# Designing a minibinder against a bacterial secretion system C-terminal sorting domain-containing protein

Target sequence: MPSLFKSGQNYPNPFNPSTKIQYRIPNSGYVTLKIYDVLGEEVAALVNKEQAPGTYEINFNASNLTSGIYFYQLKSGNNIQVKKMMLLK

Starting binder: GVEDLIREAERHAREMIRQLPIVLAAENEDLKGLGILFYNGAMTYLRRAEEAAARGDLEAARENAEGAERQYRKFQKTLAEIQ

Predicted structure:
Amino acid sequence: MPSLFKSGQNYPNPFNPSTKIQYRIPNSGYVTLKIYDVLGEEVAALVNKEQAPGTYEINFNASNLTSGIYFYQLKSGNNIQVKKMMLLK
Amino acid sequence: GVEDLIREAERHAREMIRQLPIVLAAENEDLKGLGILFYNGAMTYLRRAEEAAARGDLEAARENAEGAERQYRKFQKTLAEIQ
Repeated sequence: MPSLFKSGQNYPNPFNPSTKIQYRIPNSGYVTLKIYDVLGEEVAALVNKEQAPGTYEINFNASNLTSGIYFYQLKSGNNIQVKKMMLLK
Repeated sequence: GVEDLIREAERHAREMIRQLPIVLAAENEDLKGLGILFYNGAMTYLRRAEEAAARGDLEAARENAEGAERQYRKFQKTLAEIQ
């Protein structure tokens, strides 16, 4: 795969209560990785900082959340990706 | 009061309905998805606020009207990024 801004599907999915989100940043920049519920409320902010180019892996622990659909949004500059994930407790 | 908050959320809902075709036509699938997420959230919060007000639960009505406002602001930000 070429060096692109992207987030892979979280694994495992569905998950209980933890999952991993892997993403790649091709250029230095300010990166956010936020989790939203189905109402659009931000329930977590896993990344909110400047990051160098590279591949990153973040654990997300949802033990305090209810079962359901959640979305994660990876954003860096003009690049954005959004993926759906399912918490099954 | 809470009546004013609900009237404002209703006005914002009408605006988002008018703007939704712009979101649905977005070429960026991720921005389109975010716009739809925040639209659906705002409309759900508004329905809950109206239901709470109808039963006299003013605290729940206020909380849900404020939720609708939060999603409306995110919808507007997403729309700006699409354009």

All structures here, and all verdicts on whether a swap strengthens, weakens or maintains binding, are computed rather than measured.

## Round 1: p.Gln71Leu

Each swap is made on the template, the best design so far. In binder helix 3, Gln71 rests against target Gly40 and hydrogen-bonds to Glu41. What happens with leucine here?

Prediction: The variant ranks worse and is set aside. Leu71 still meets Gly40, but its hydrocarbon side chain cannot hydrogen-bond to Glu41, a likely cost. Binder Asp30, Leu34 and Leu37 also lose contacts.

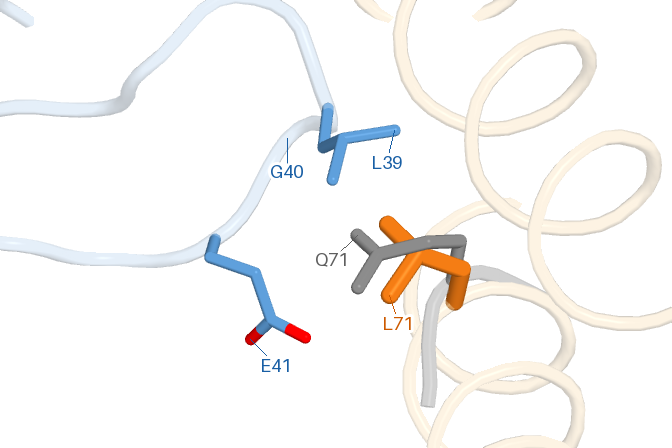
The p.Gln71Leu swap beside target Leu39, Gly40 and Glu41, with the old side chain gray, the new one orange and target residues blue. Here and below, any dashes link polar atoms that lie close in one sampled model; only those that persist from model to model count as bonds in the text.

## Round 2: p.Gly33Leu

Gly33, in binder helix 2, has no lasting contact with the target. What does adding a leucine side chain do?

Prediction: The design is predicted to bind more tightly and becomes the template. Leu33 reaches Phe71 and Val82 on the target's strands, although binder Leu34 lets go of Ile80. Covering this hydrophobic patch probably helps, and leucine also suits a helix better than glycine does.

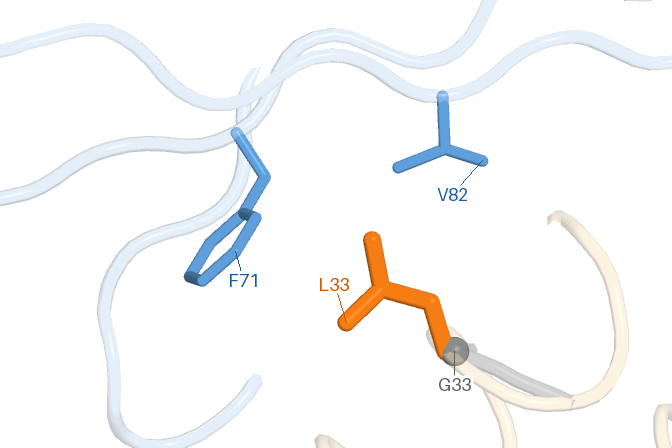
The p.Gly33Leu swap with target Phe71 and Val82.

## Round 3: p.Asp30Asn

Binder Asp30, in helix 2, lies along target Ile80, Gln81 and Val82 and hydrogen-bonds to the Val82 backbone. How does its neutral counterpart compare?

Prediction: Asparagine outperforms aspartate in silico and joins Leu33 in the template. Asn30 keeps those contacts and adds a hydrogen bond to the Ile80 backbone. An amide can donate as well as accept hydrogen bonds, which plausibly matches this strand better than a carboxylate can.

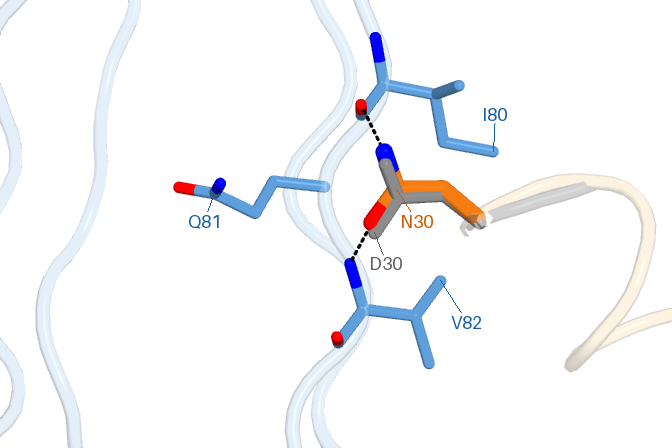
The p.Asp30Asn swap with target Ile80, Gln81 and Val82.

## Round 4: p.Lys74Leu

From binder helix 3, Lys74 hydrogen-bonds to the backbone of Gly40 in a target loop. How does leucine fare in its place?

Prediction: A large predicted loss, so lysine stays. Leu74 only grazes Gly40, while binder Leu34 parts from target Gln73 and binder Leu37 from target Tyr36. Lysine's long reach and terminal amine may help hold the binder against the loop.

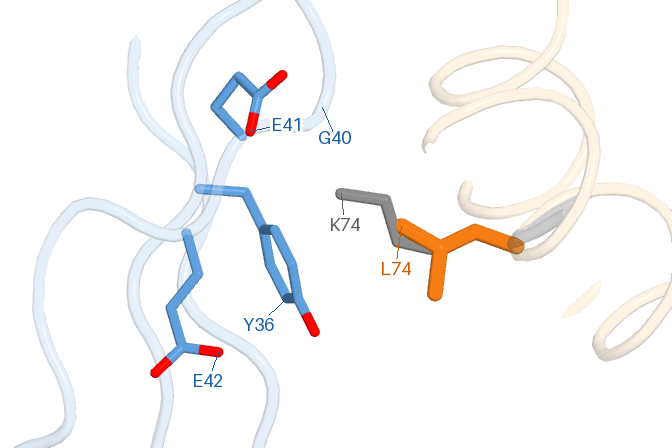
The p.Lys74Leu swap with target Tyr36, Gly40, Glu41 and Glu42.

## Round 5: p.Leu34Phe

Leu34, in binder helix 2, sits against target Gln73 and Val82. What follows from making it aromatic?

Prediction: The variant is far less likely to bind, by the model, and is dropped. It cannot be placed reliably on the target, so its contacts are unknown. A rigid ring may be too bulky for this spot.

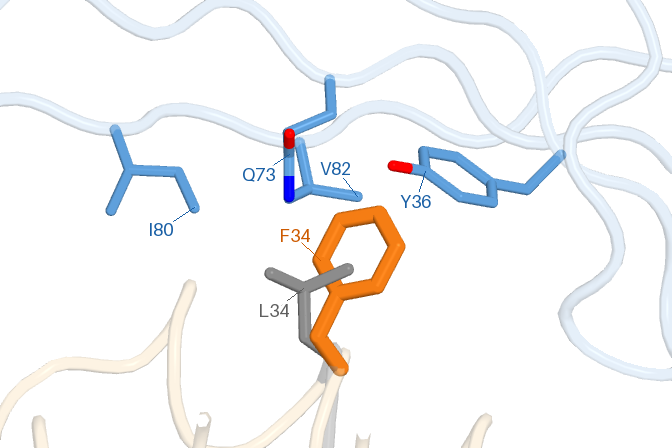
The p.Leu34Phe swap with target Tyr36, Gln73, Ile80 and Val82.

## Round 6: p.Leu37Trp

Binder Leu37, in helix 2, nestles among target Tyr36, Val38, Gly40 and Phe71. How does tryptophan do here?

Prediction: It ranks far worse, and leucine remains. Trp37 retains Val38 and Phe71, reaches Lys84, and touches Asp37, hydrogen-bonding to its backbone. However, it leaves Tyr36 and Gly40, and binder Asn30 and Leu33 lose packing on Val82 and Phe71, respectively. The large ring seems to disturb the surrounding fit, which a new hydrogen bond does not repay.

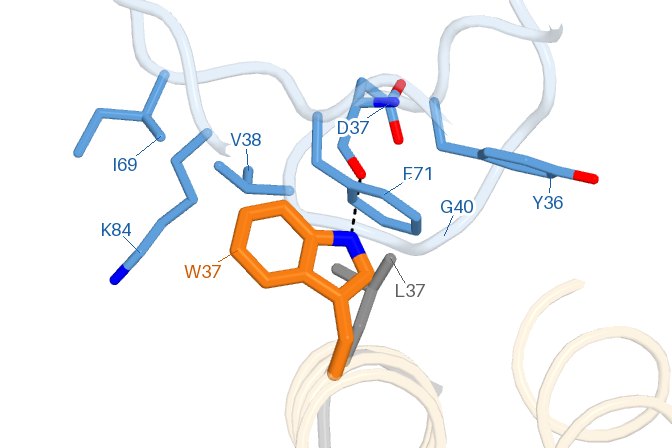
The p.Leu37Trp swap with target Tyr36, Asp37, Val38, Gly40, Phe71 and Lys84.

## Round 7: p.Arg70Lys

Arg70, in binder helix 3, forms a salt bridge with target Glu41. Does it matter which side chain supplies the positive charge?

Prediction: The lysine variant is predicted to bind more weakly and is not kept. Lys70 forms the same salt bridge, so the contacts do not explain the difference. Arginine's broader guanidinium group may simply engage the carboxylate better.

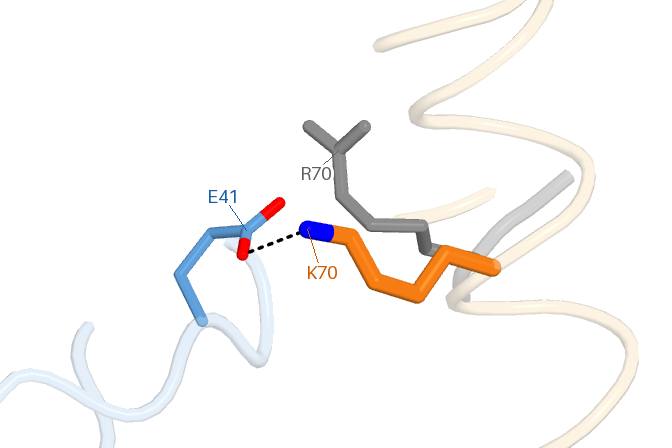
The p.Arg70Lys swap with target Glu41.

## Round 8: p.Leu37Tyr

Binder Leu37 lies between target Phe71 and the stretch carrying Tyr36, Val38 and Gly40. What is the effect of tyrosine?

Prediction: It underperforms by a wide margin in silico, leaving the template unchanged. No dependable binding arrangement emerges. As with tryptophan, an aromatic ring may be the wrong shape for the space leucine occupies.

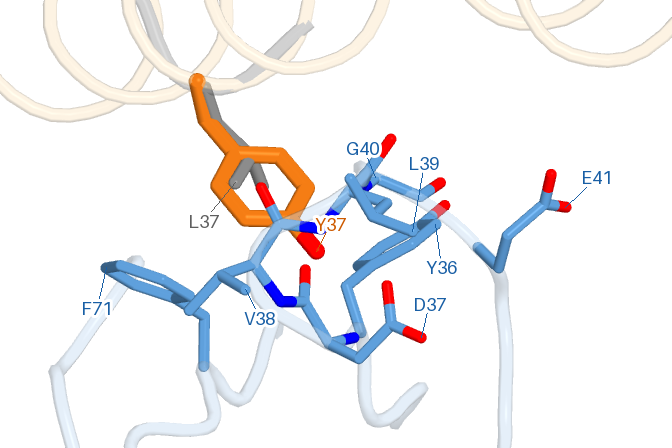
The p.Leu37Tyr variant overlaid on the template's pose, with target Tyr36, Val38, Gly40 and Phe71.

## Round 9: p.Phe38Asn and p.Gln71Val

Phe38, in binder helix 2, covers target Tyr36 and Gly40. Binder Gln71 touches Leu39 and Gly40 in this template and hydrogen-bonds to Glu41. How do asparagine at 38 and valine at 71 perform together?

Prediction: The pair brings a large predicted loss and is discarded. Its position on the target is uncertain. An aromatic surface and a hydrogen-bonding group disappear at once, so neither swap can be singled out.

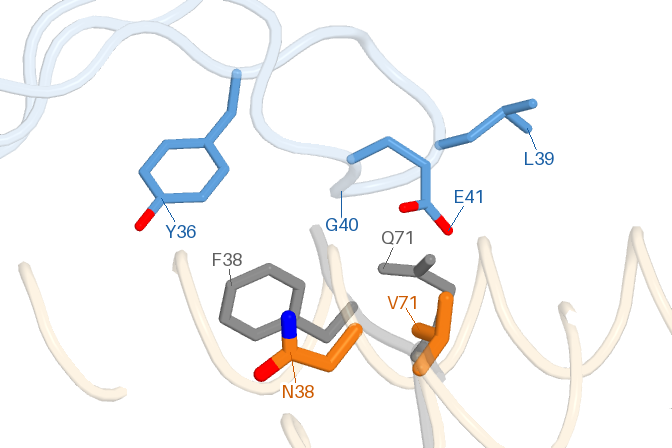
The p.Phe38Asn and p.Gln71Val swaps with target Tyr36, Leu39, Gly40 and Glu41.

## Round 10: p.Asn30Tyr

Binder Asn30 lies against target Ile80, Gln81 and Val82, hydrogen-bonding to the backbone at Ile80 and Val82. What does tyrosine do along this strand?

Prediction: The design is predicted to bind much more weakly, so asparagine is retained. Tyr30 touches the same residues but makes no backbone hydrogen bonds, and binder Arg48 loses target Leu39. Together with the aspartate result, this suggests that bonding to the backbone matters more here than covering it.

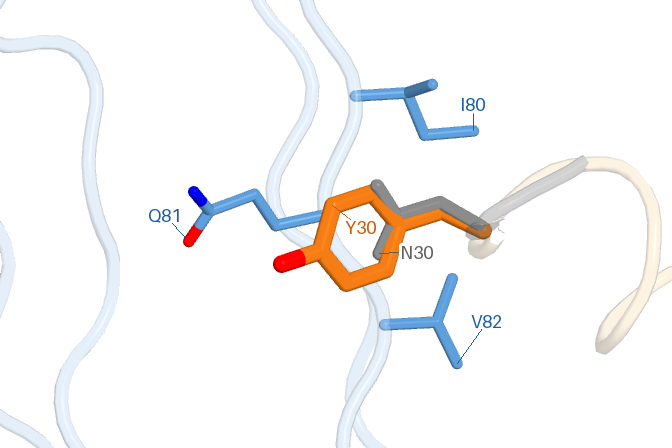
The p.Asn30Tyr swap with target Ile80, Gln81 and Val82.

## Round 11: p.Leu37Ala

Alanine would trim binder Leu37, which contacts target Tyr36, Val38, Gly40 and Phe71, to a methyl group. How does the smaller residue compare?

Prediction: By the model, this variant is much less likely to bind, and it goes no further. No trustworthy complex is found. Alanine probably leaves a hydrophobic gap, so the site appears to need filling even though the larger rings fare poorly.

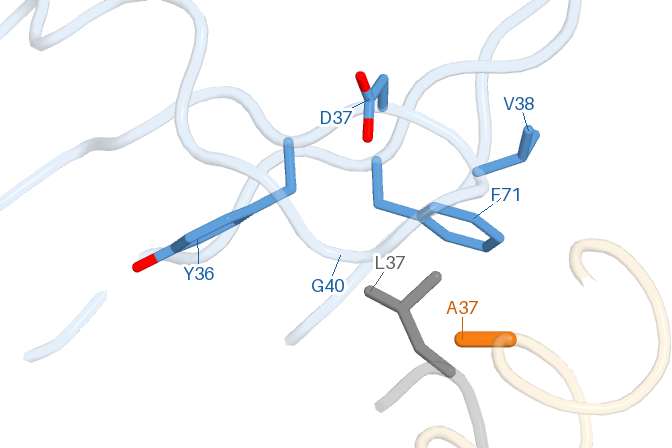
The p.Leu37Ala swap with target Tyr36, Val38, Gly40 and Phe71.

## Round 12: p.Gln71Lys

Binder Gln71 touches target Leu39 and Gly40 and hydrogen-bonds to the acidic Glu41. What happens with a positive charge in this position?

Prediction: Lysine ranks far worse, and glutamine stays. Lys71 meets Gly40 and forms a salt bridge with Glu41, but leaves Leu39. Binder Lys74 loses its hydrogen bond to Gly40, and binder Leu34 and Arg48 lose their contacts with Gln73 and Leu39, respectively. Another charge beside binder Arg70 and Lys74 may unsettle the cluster, whereas glutamine bonds to Glu41 while remaining neutral.

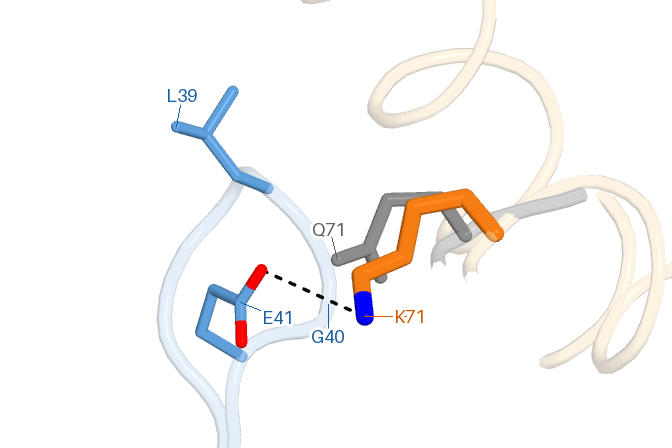
The p.Gln71Lys swap with target Leu39, Gly40 and Glu41.

## Round 13: p.Lys74Gly

The side chain of binder Lys74 hydrogen-bonds to the target's Gly40 backbone. What comes of removing that side chain altogether?

Prediction: Glycine underperforms heavily in silico and is not adopted. Gly74 makes no persistent contact, binder Leu34 leaves Gln73 and Val82, and binder Arg48 leaves Leu39. Both replacements at 74 give up the backbone hydrogen bond, making it a likely common cause; glycine may also loosen the helix.

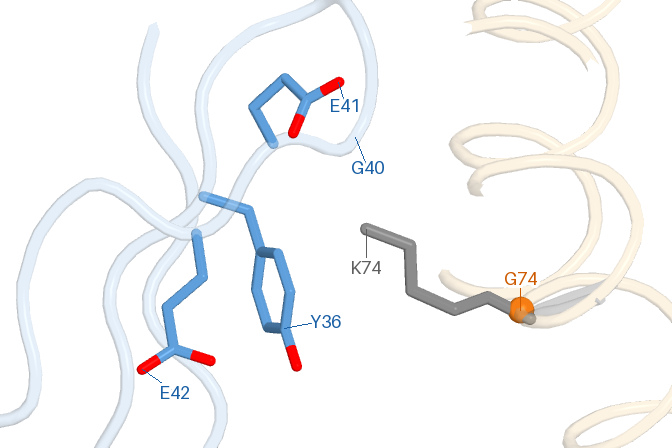
The p.Lys74Gly swap with target Tyr36, Gly40, Glu41 and Glu42.

## Round 14: p.Tyr45Ile

Tyr45, in binder helix 2, leans on target Leu39 and Glu41 and hydrogen-bonds to the latter. How does isoleucine measure up?

Prediction: A predicted loss, so the template keeps tyrosine. Ile45 holds on to Leu39 but no longer reaches Glu41, and binder Arg48 slips off Leu39. Tyrosine probably suits this loop because it offers both a ring for packing and a hydroxyl for the carboxylate.

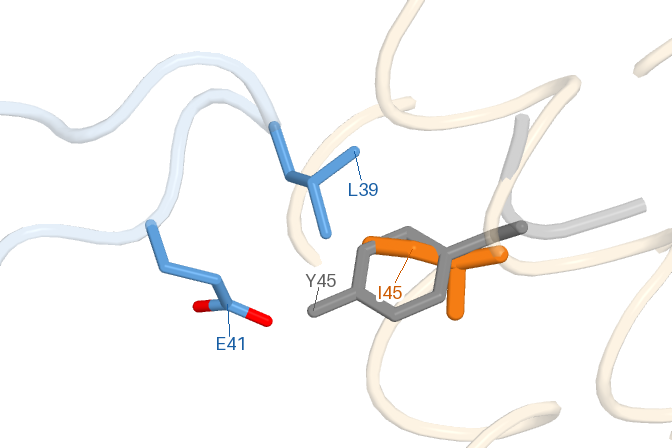
The p.Tyr45Ile swap with target Leu39 and Glu41.

## Round 15: p.Leu37Phe

Phenylalanine is as nonpolar as binder Leu37, which touches target Tyr36, Val38, Gly40 and Phe71. How does it fare at that site?

Prediction: The variant is predicted to bind far more weakly and is set aside. Phe37 keeps Phe71 but trades the other contacts for Val82 and Lys84. Binder Leu33 loses Phe71, and binder Leu34 loses Gln73. Since this ring has no polar group, size and shape are the likelier problem for the aromatics tried here.

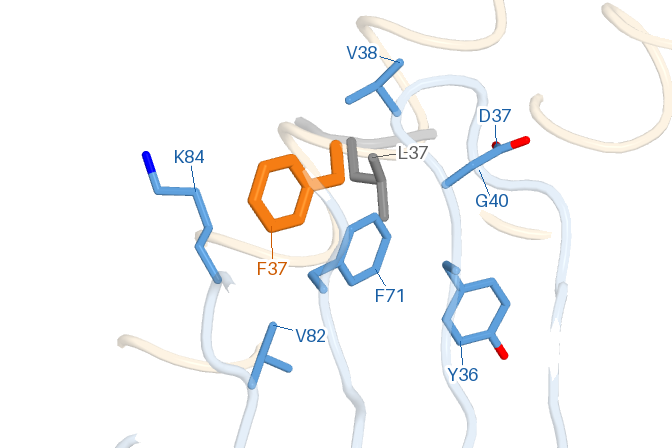
The p.Leu37Phe swap with target Tyr36, Val38, Gly40, Phe71, Val82 and Lys84.

## Round 16: p.Leu31Phe and p.Leu37Val

In binder helix 2, Leu31 touches target Ile80, while Leu37 meets Tyr36, Val38, Gly40 and Phe71. What results from enlarging the first to phenylalanine and shortening the second to valine?

Prediction: The combination ranks worse, and both leucines remain. Phe31 still touches Ile80, but Val37 reaches only Phe71, and binder Arg48 loses Leu39. Underfilling at 37 would agree with the alanine result, though the two swaps cannot be separated.

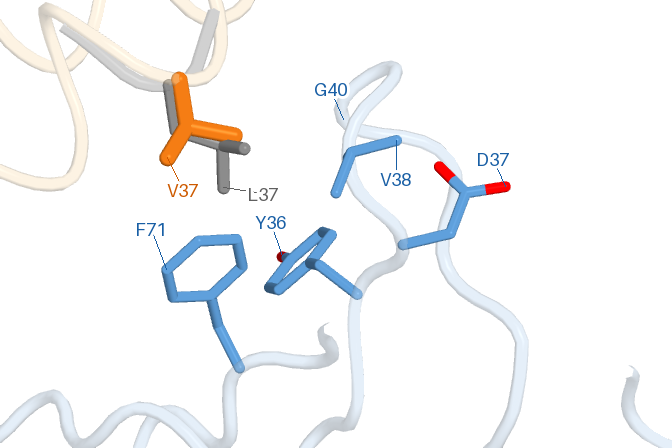
The p.Leu37Val swap with target Tyr36, Val38, Gly40 and Phe71.

## Round 17: p.Leu5Lys and p.Glu50Arg

Neither Leu5 in binder helix 1 nor Glu50 in helix 2 has a stable contact with the target. What happens when they become lysine and arginine?

Prediction: A predicted gain, and the pair enters the template. Neither new residue makes steady contact either, so the interface does not explain the result. The binder's more positive charge or a change in its own stability might contribute, and neither swap can be credited alone.

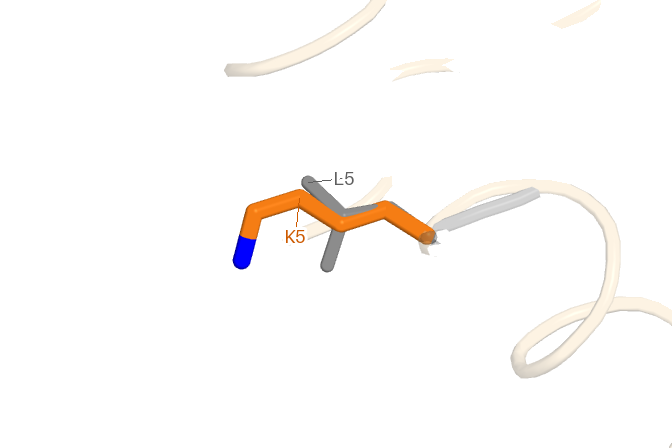
The p.Leu5Lys swap, with no target residue near enough to be drawn.

## The resulting design

The best design carries p.Leu5Lys, p.Asp30Asn, p.Gly33Leu and p.Glu50Arg. It ranks far better than the starting binder, and its interface is predicted with confidence.

Final binder: GVEDKIREAERHAREMIRQLPIVLAAENENLKLLGILFYNGAMTYLRRAREAAARGDLEAARENAEGAERQYRKFQKTLAEIQ

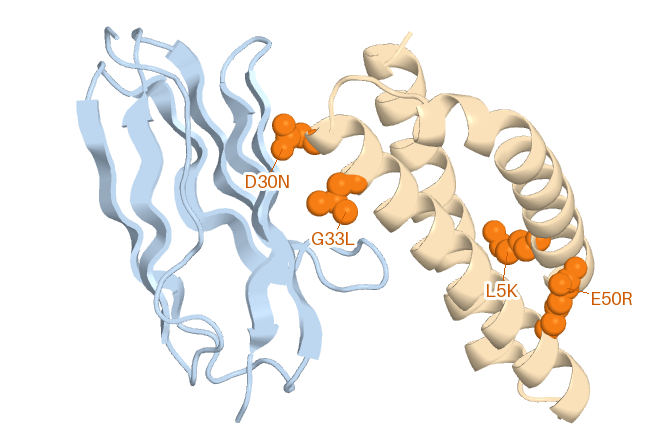
The whole final complex, with the target pale blue, the binder pale orange and side chains that differ from the start as orange spheres.

## What this target wants from a binder

Along the target's strands, the predictions favor asparagine at binder position 30, bonding to the Ile80 and Val82 backbone, followed by leucines: Leu31 on Ile80, Leu33 on Phe71 and Val82, and Leu34 on Gln73 and Val82. Binder Leu37 spans strand and loop and is preferred over every replacement tried, with Phe38 beside it covering target Tyr36 and Gly40.

At the target loop, they favor specific polar partners. Binder Tyr45 and Gln71 hydrogen-bond to Glu41, Arg70 pairs with its charge, and Lys74 bonds to the Gly40 backbone. Binder Thr44 and Arg48 rest on target Leu39, and binder Glu81 pairs with target Lys75, though these three positions are untested.

The predictions argue against aromatic rings at binder positions 30, 34 and 37, small side chains at 37, lysine at 70 or 71, and swaps that remove the hydrogen bonds made from 45, 71 or 74. A new hydrogen bond or salt bridge is not expected to help if it costs the surrounding fit.